Side-chain substitutions in a minibinder for SsrA-binding protein

The target was SsrA-binding protein: MAKKKDSNALAQNRKASFDYAIEDTIEAGMVLTGTEIKSVRQSKINIADAYVRFDGGEATLHNCHISPFEQGNRFNHDPLRVRKLLLHKKQINQLIGASGRDGYTIIPLKVYIKNGFAKCLLGVGKGKKKYDKREDLKKKDAKRDVDRAMRDRQKY

The starting design was a 67-residue minibinder: DEEEEEEEMIRMLFGYLREAKEQGKSFKRLRKDLGMTKEDLLELIRKFKGYVSEEEYQEMIDWANSQ

The predicted pose of the binder on its target:
């Protein structure tokens, strides 16, 4: 329920603030098809499990579900198509650097339409659960300090 | 402000497409990489009109129509 919510945001990753402390944000353009834009305008987009990859100096948005547009059955899109994100080179380098730090990840936070273009707000977040392994390692670090000798274990 | 952001987005998209063309990528390959139909990508290219030179715009249209 978003009485104060602008109609700007057509999708929000509400889980992100629960899982991550967002320290910075950067707005990216999204390259969408005509049927995708129509579905996004109807708020038929889910970014809860979406993530960003950086390959070859380019940013792409993965696992972003945009439902097929009901009246576009002939020329519809793949709902989980990988989408190009448009960012300045400096921004891409900044995000790559941030995502390489332990405990940090880049999270898609919001999607909206601005001036006829789809935009995705990306967050630089410090995860409480970058991976279940992270939580497990913290617990095991505490135990390790008490009773384990790494040399004794020869865990290699 | 908003007009500057729109122009910047268009220039970035155009730069992306031009770079792909200059690297020798075919329009078909680019469409496959983007997961877009020819008409989808042409619709995006038509947004460049008025924001890039007529020569640059026509060059992109010609490339797209070569399939």
């Amino acid at each position: 329920m978003a009485k104060k919510k602008d109609s700007n945001a057509l999708a929000q990753n509400r889980k992100a603030s629960f899982d991550y402390a967002i320290e910075d944000t950067i707005e990216a353009g999204m390259v969408l098809t005509g049927t995708e834009i129509k579905s996004v305008r109807q708020s038929k987009i889910n970014i809860a499990d979406a993530y960003v990859r950086f390959d070859g100096g380019e940013a792409t948005l993965h696992n972003c579900h945009i439902s097929p547009f009901e009246q576009g059955n002939r020329f519809n899109h793949d709902p989980l198509r990988v989408r190009k994100l448009l960012l300045h080179k400096k921004q891409i380098n900044q995000l790559i650097g941030a995502s390489g730090r332990d405990g940090y990840t880049i999270i898609p936070l919001k999607v909206y339409i601005k001036n006829g273009f789809a935009k995705c707000l990306l967050g630089v977040g410090k995860g409480k659960k970058k991976y279940d392994k992270r939580e497990d390692l913290k617990k095991k670090d505490a135990k390790r300090d008490v009773d384990r000798a790494m040399r004794d274990r020869q865990k290699y | 402000d908003e007009e500057e952001e729109e122009e910047e987005m268009i220039r970035m998209l155009f730069g992306y497409l031009r770079e792909a063309k200059e690297q020798g990528k075919s329009f078909k390959r680019l469409r496959k990489d983007l997961g877009m139909t020819k008409e989808d990508l042409l619709e995006l290219i038509r947004k460049f009109k008025g924001y890039v030179s007529e020569e640059e715009y026509q060059e992109m249209i010609d490339w797209a129509n070569s399939q």

Every structure and binding outcome here was predicted from a computed model, not measured.

The first variant carried E8D+G15A in the binder's first helix. The starting design could not be placed reliably on the target, so its residues had no assignable contacts. With this pair in place, the binder was predicted to bind about as well as before, and neither substitution was kept. D8 grazed target H88, while A15 made no lasting contact.

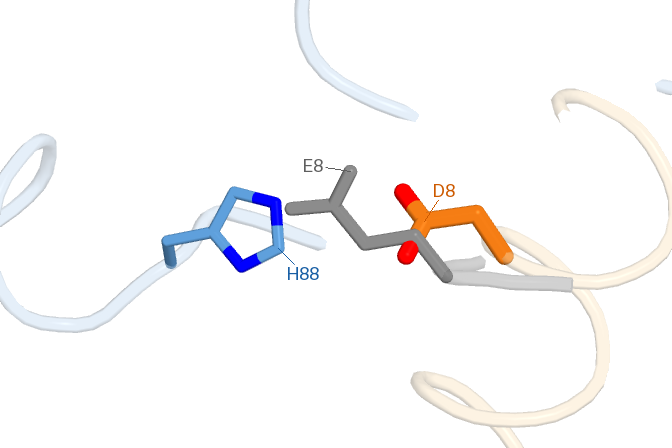
E8D is shown near target H88, with the old side chain gray, the new one orange and the target blue. Each close-up shows one of several predicted models, with close polar atoms joined by dashes; some don't hold up in repeat predictions, and the text doesn't count them.

Next, L13F+Y16R put an aromatic ring and a positive charge into the same helix. The pair appeared to impair predicted binding and was dropped. The variant also lacked a dependable pose, so contacts could not explain the loss.

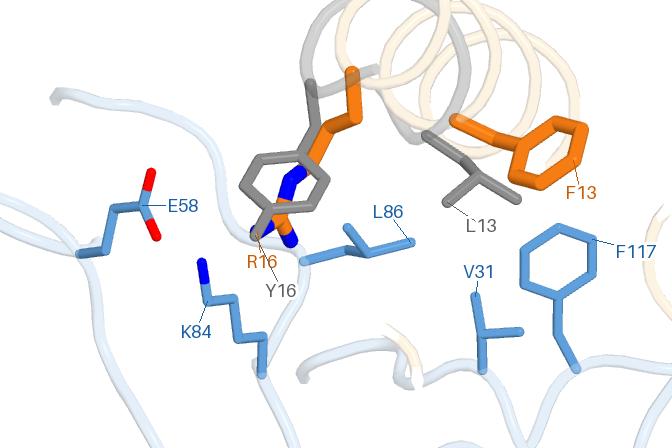
L13F+Y16R is shown with target V31, E58, K84, L86 and F117.

G35S+K47Y added a small polar side chain to a loop and replaced a lysine in the third helix with tyrosine. In predicted binding, this was neither a gain nor a loss. Placement stayed uncertain, and the starting sequence remained the working design.

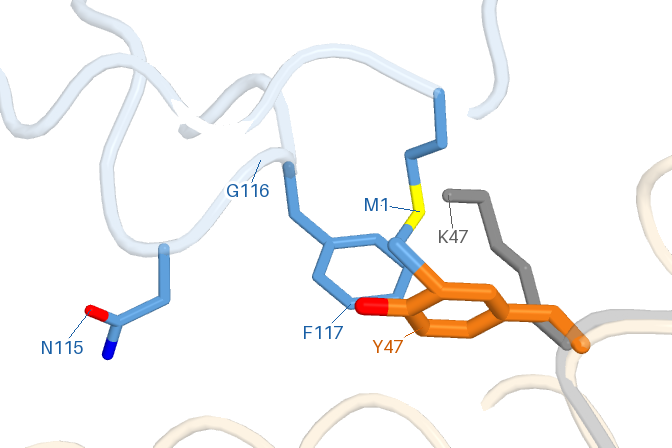
K47Y is shown with target M1, N115, G116 and F117.

G35L replaced the same loop glycine with leucine. In this variant, modelled recognition of the target was poorer, and glycine stayed. No reliable contacts emerged, but since serine had seemed tolerable, the loop may have disfavored leucine's bulk or hydrophobicity.

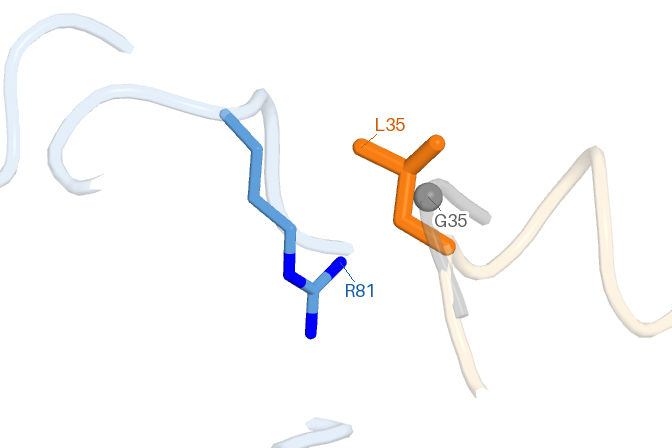
G35L is shown with target R81.

E2L+M36V removed a charge from the first helix and shortened a loop side chain. After these substitutions, the binder was expected to bind as before. It still had no settled position on the target, and both were set aside.

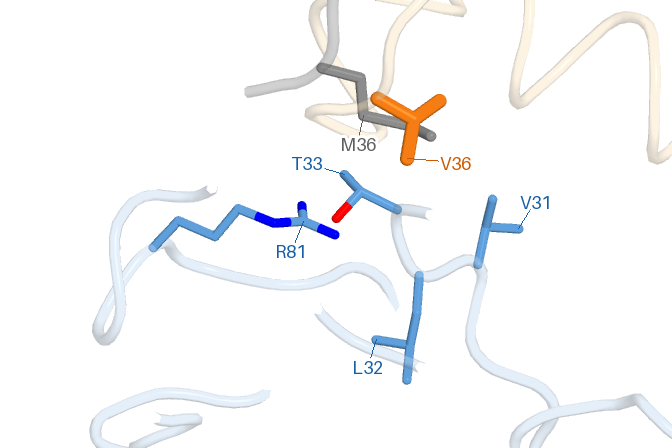
M36V is shown with target V31, L32, T33 and R81.

E56Q exchanged an acid in the fourth helix for its neutral amide. With it in place, the binder was predicted to bind better, and this became the working design. The binder could now be placed on the target, yet Q56 made no consistent contact. The benefit was presumably indirect, perhaps through overall charge or the binder's own fold.

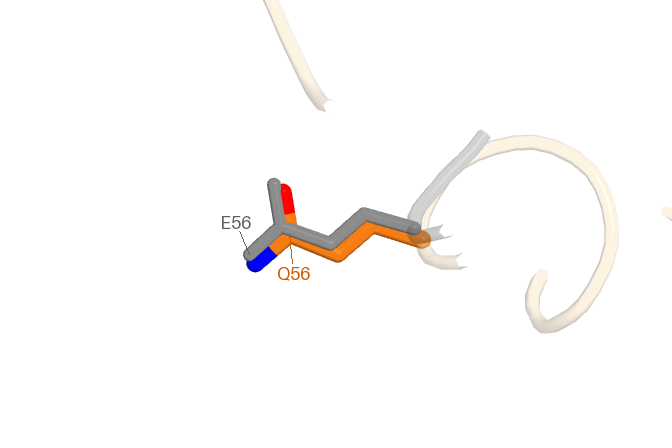
E56Q is shown with no target residue close enough to draw.

E6Q made the same exchange in the first helix, where E6 lay against target N115 and F117. It appeared to have no real effect on predicted binding and was not kept. Q6 retained only the N115 contact, suggesting that neither the negative charge nor this position's contact with F117 was essential.

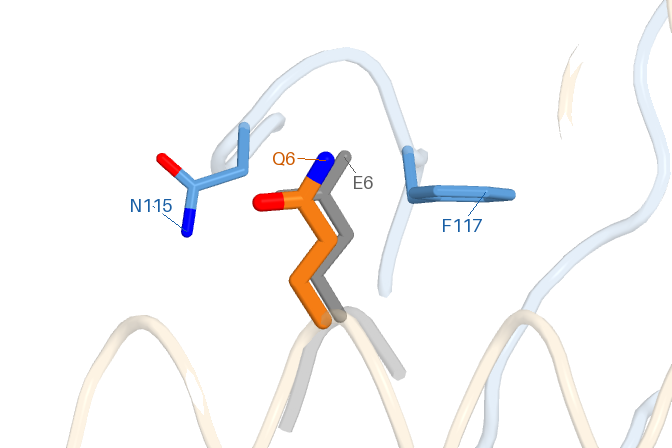
E6Q is shown with target N115 and F117.

M12W+L34Q altered two contacting residues. M12, in the first helix, nestled against target L86, L87 and H88, and L34, in the second, hydrogen-bonded through its backbone to target R81. In predicted binding, the pair was a large step backward and was rejected. The binder lost its defined pose. Tryptophan may have been too bulky for methionine's space, or glutamine may have unsettled the second helix.

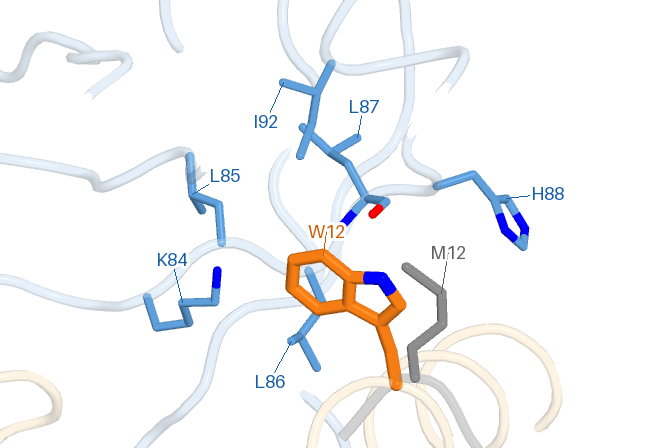
M12W is laid onto the earlier design's pose, with target K84, L85, L86, L87, H88 and I92.

L13Y+L44E replaced L13, which rested on target L86, and L44 of the third helix, which brushed target V31 and L32. Modelled recognition was poorer, so both leucines stayed. The variant could not be positioned reliably. Each substitution brought a polar group toward hydrophobic target residues, where shedding water would probably be costly, but their effects could not be separated.

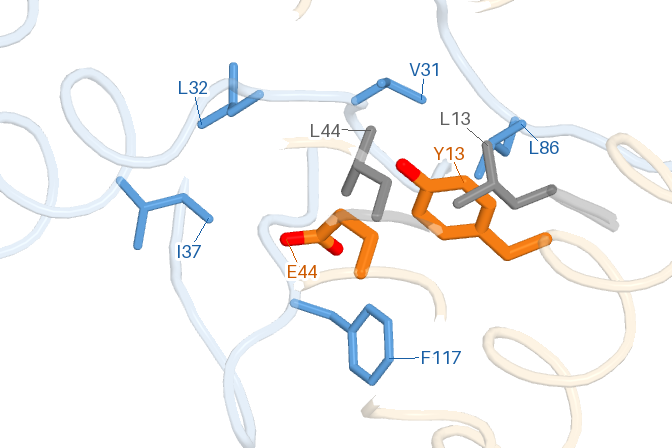
L13Y+L44E is shown with target V31, L32, I37, L86 and F117.

E2R reversed the charge of a residue whose backbone hydrogen-bonded to target N115. Afterward, the binder was expected to bind much as before, and the working design stood. R2 made the same bond, which likely explained the indifference, since a main-chain bond can survive a change of side chain.

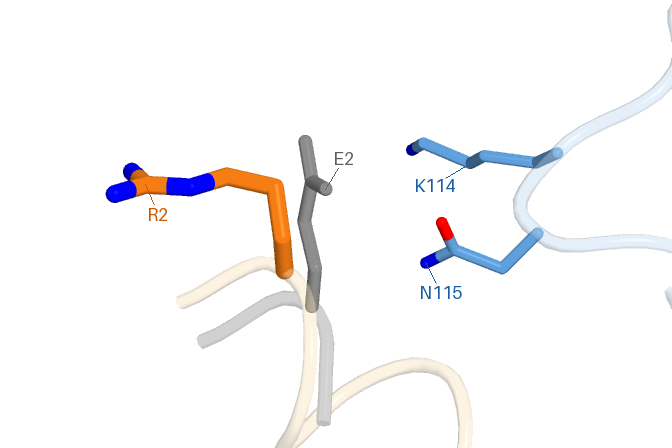
E2R is shown with target K114 and N115.

I10Y+M12Y put two tyrosines into the first helix, where I10 leaned on target F117 and M12 on target L86, L87 and H88. With both in place, the binder was predicted to bind far worse, and they were discarded. No trustworthy pose remained. An aromatic residue at position 12 had again accompanied a large loss, hinting at crowding, though each time a second substitution could have been responsible.

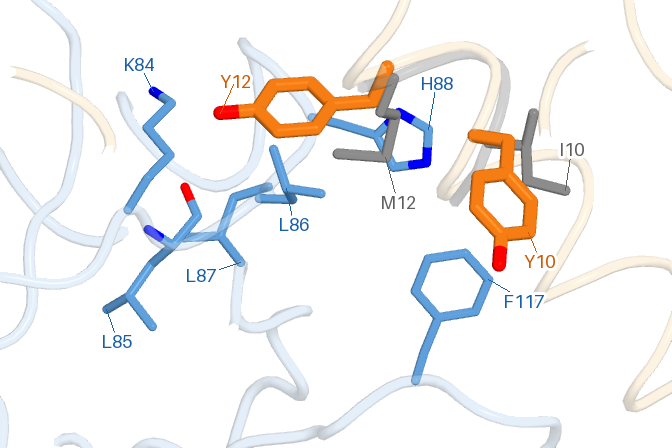
I10Y+M12Y is laid onto the earlier design's pose, with target K84, L85, L86, L87, H88 and F117.

M12L changed only that methionine, beside the same three target residues. It appeared to improve predicted binding and joined the working design. L12 kept all three contacts. Elsewhere, binder M36 gained contact with target V31, while binder M9 lost contact with target G29 and L86. Leucine is hydrophobic but shorter and less flexible than methionine, so it may have fitted more neatly and let the binder settle differently.

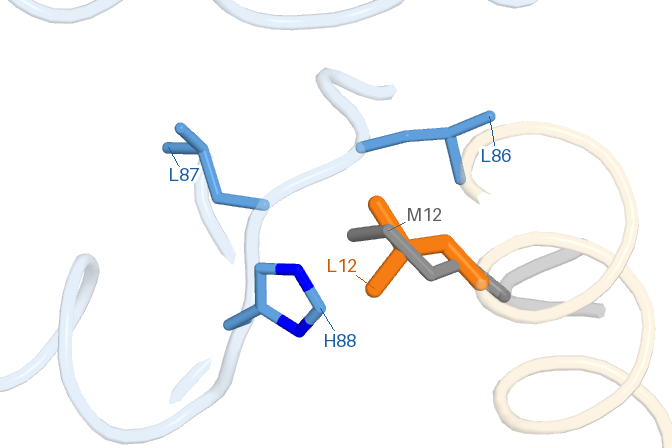
M12L is shown with target L86, L87 and H88.

L13K placed a lysine at the neighboring position, where leucine lay against target L86. In predicted binding, this was a major setback, and L13 was retained. The variant had no well-defined pose. The likely cause was the cost of burying a charge against a hydrophobic surface. The variants containing F13 and Y13 had also lost ground, so shape may have mattered too, although both carried another substitution.

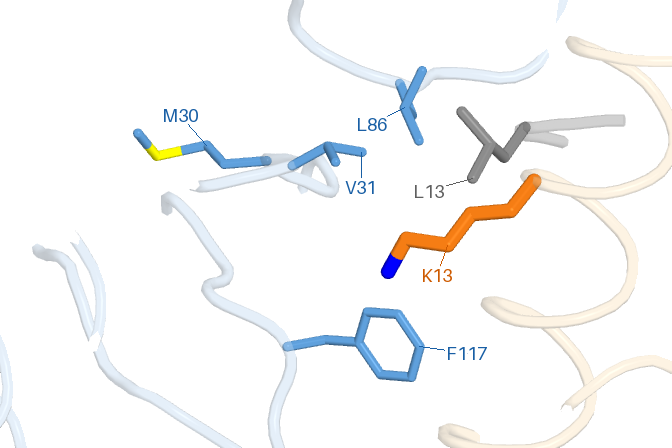
L13K is shown with target M30, V31, L86 and F117.

E6R reversed the charge of E6, which by now only skimmed target F117. Modelled recognition was better, and the substitution was carried forward. R6 lay along target N115 and hydrogen-bonded to its backbone. Glutamine had made no difference in an earlier background, so the gain probably came less from removing the acid than from arginine's long reach and its ability to donate hydrogen bonds to this target loop.

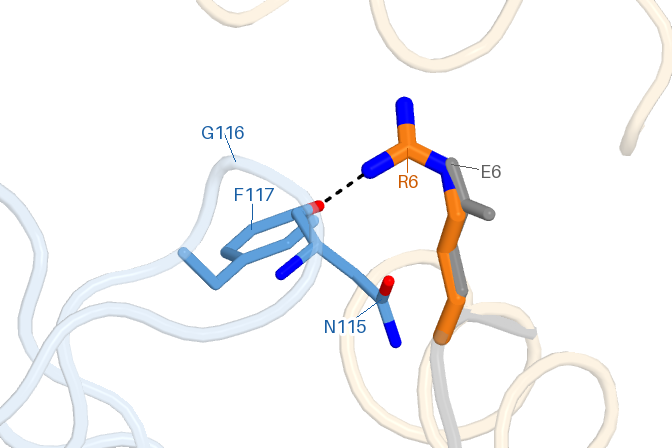
E6R is shown with target N115, G116 and F117.

E2D+A20K changed both ends of the first helix, where E2 lightly touched target N115 and A20 had no regular partner. Afterward, the binder was expected to bind more tightly, and both entered the working design. D2 sat against N115 and bonded to it through its own backbone, while K20 formed a salt bridge with target E58. Lysine offered length and a complementary charge that alanine lacked, but either substitution could have supplied the gain.

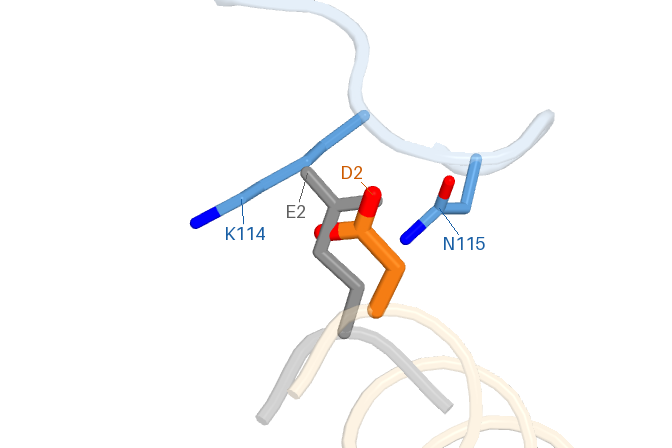
E2D is shown with target K114 and N115.

E8D+Y16W shortened E8, which both rested on and hydrogen-bonded to target H88, and enlarged Y16, which lay against target K84. With the pair in place, the binder was predicted to bind better, and both were kept. D8 preserved the hydrogen bond without the packing. W16 contacted target V31 as well as K84 and hydrogen-bonded to target E58, and binder L44 also settled against V31. Tryptophan's broad ring and NH donor plausibly suited this mixed nonpolar and charged patch. E8D had been part of a neutral pair earlier, but neither substitution was tried alone, so credit remained uncertain.

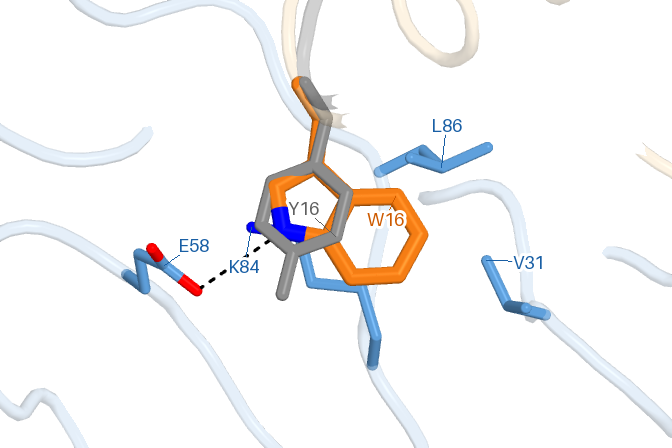
Y16W is shown with target V31, E58, K84 and L86.

That variant was the best overall. It carried E2D+E6R+E8D+M12L+Y16W+A20K+E56Q, had a confidently modelled interface, and was predicted to bind far better than the starting design.

Its sequence was: DDEEEREDMIRLLFGWLREKKEQGKSFKRLRKDLGMTKEDLLELIRKFKGYVSEEQYQEMIDWANSQ

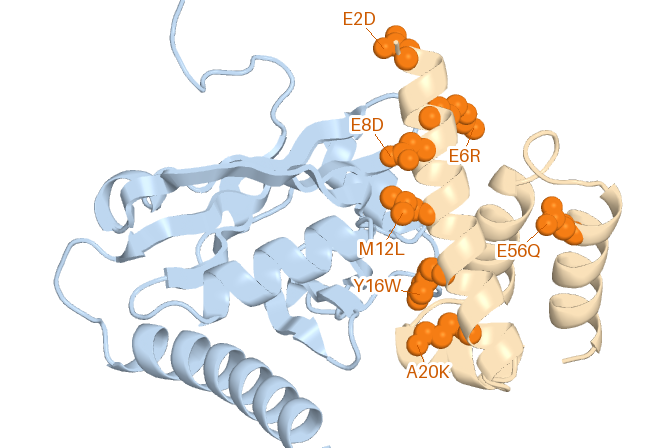
The final complex is shown with the target pale blue, the binder pale orange and the side chains that differ from the start as orange spheres.

The predictions favored a binder whose first helix carried most of the interface around a hydrophobic center. Leucines at 12 and 13 met the target patch around L86, M9 and I10 met target F117, and tryptophan at 16 spanned target V31, K84 and E58. Polar residues surrounded this center. Arginine at 6 reached the backbone of target N115, D8 bonded to target H88, and E5 and K20 paired with the opposite charges of target K114 and E58. Position 2 bonded through its backbone and tolerated varied side chains.

The rest of the binder added support. The L34 backbone bonded to target R81, hydrophobic M36 and L44 covered target V31, D40 met target T33 and G34, and K47 lay on target F117. Away from these contacts, glutamine was favored over glutamate at 56. The predictions argued most directly against lysine at 13 and leucine at 35. On the weaker evidence of paired substitutions, they also discouraged aromatic rings at 10, 12 and 13, arginine at 16, glutamine at 34 and an acid at 44.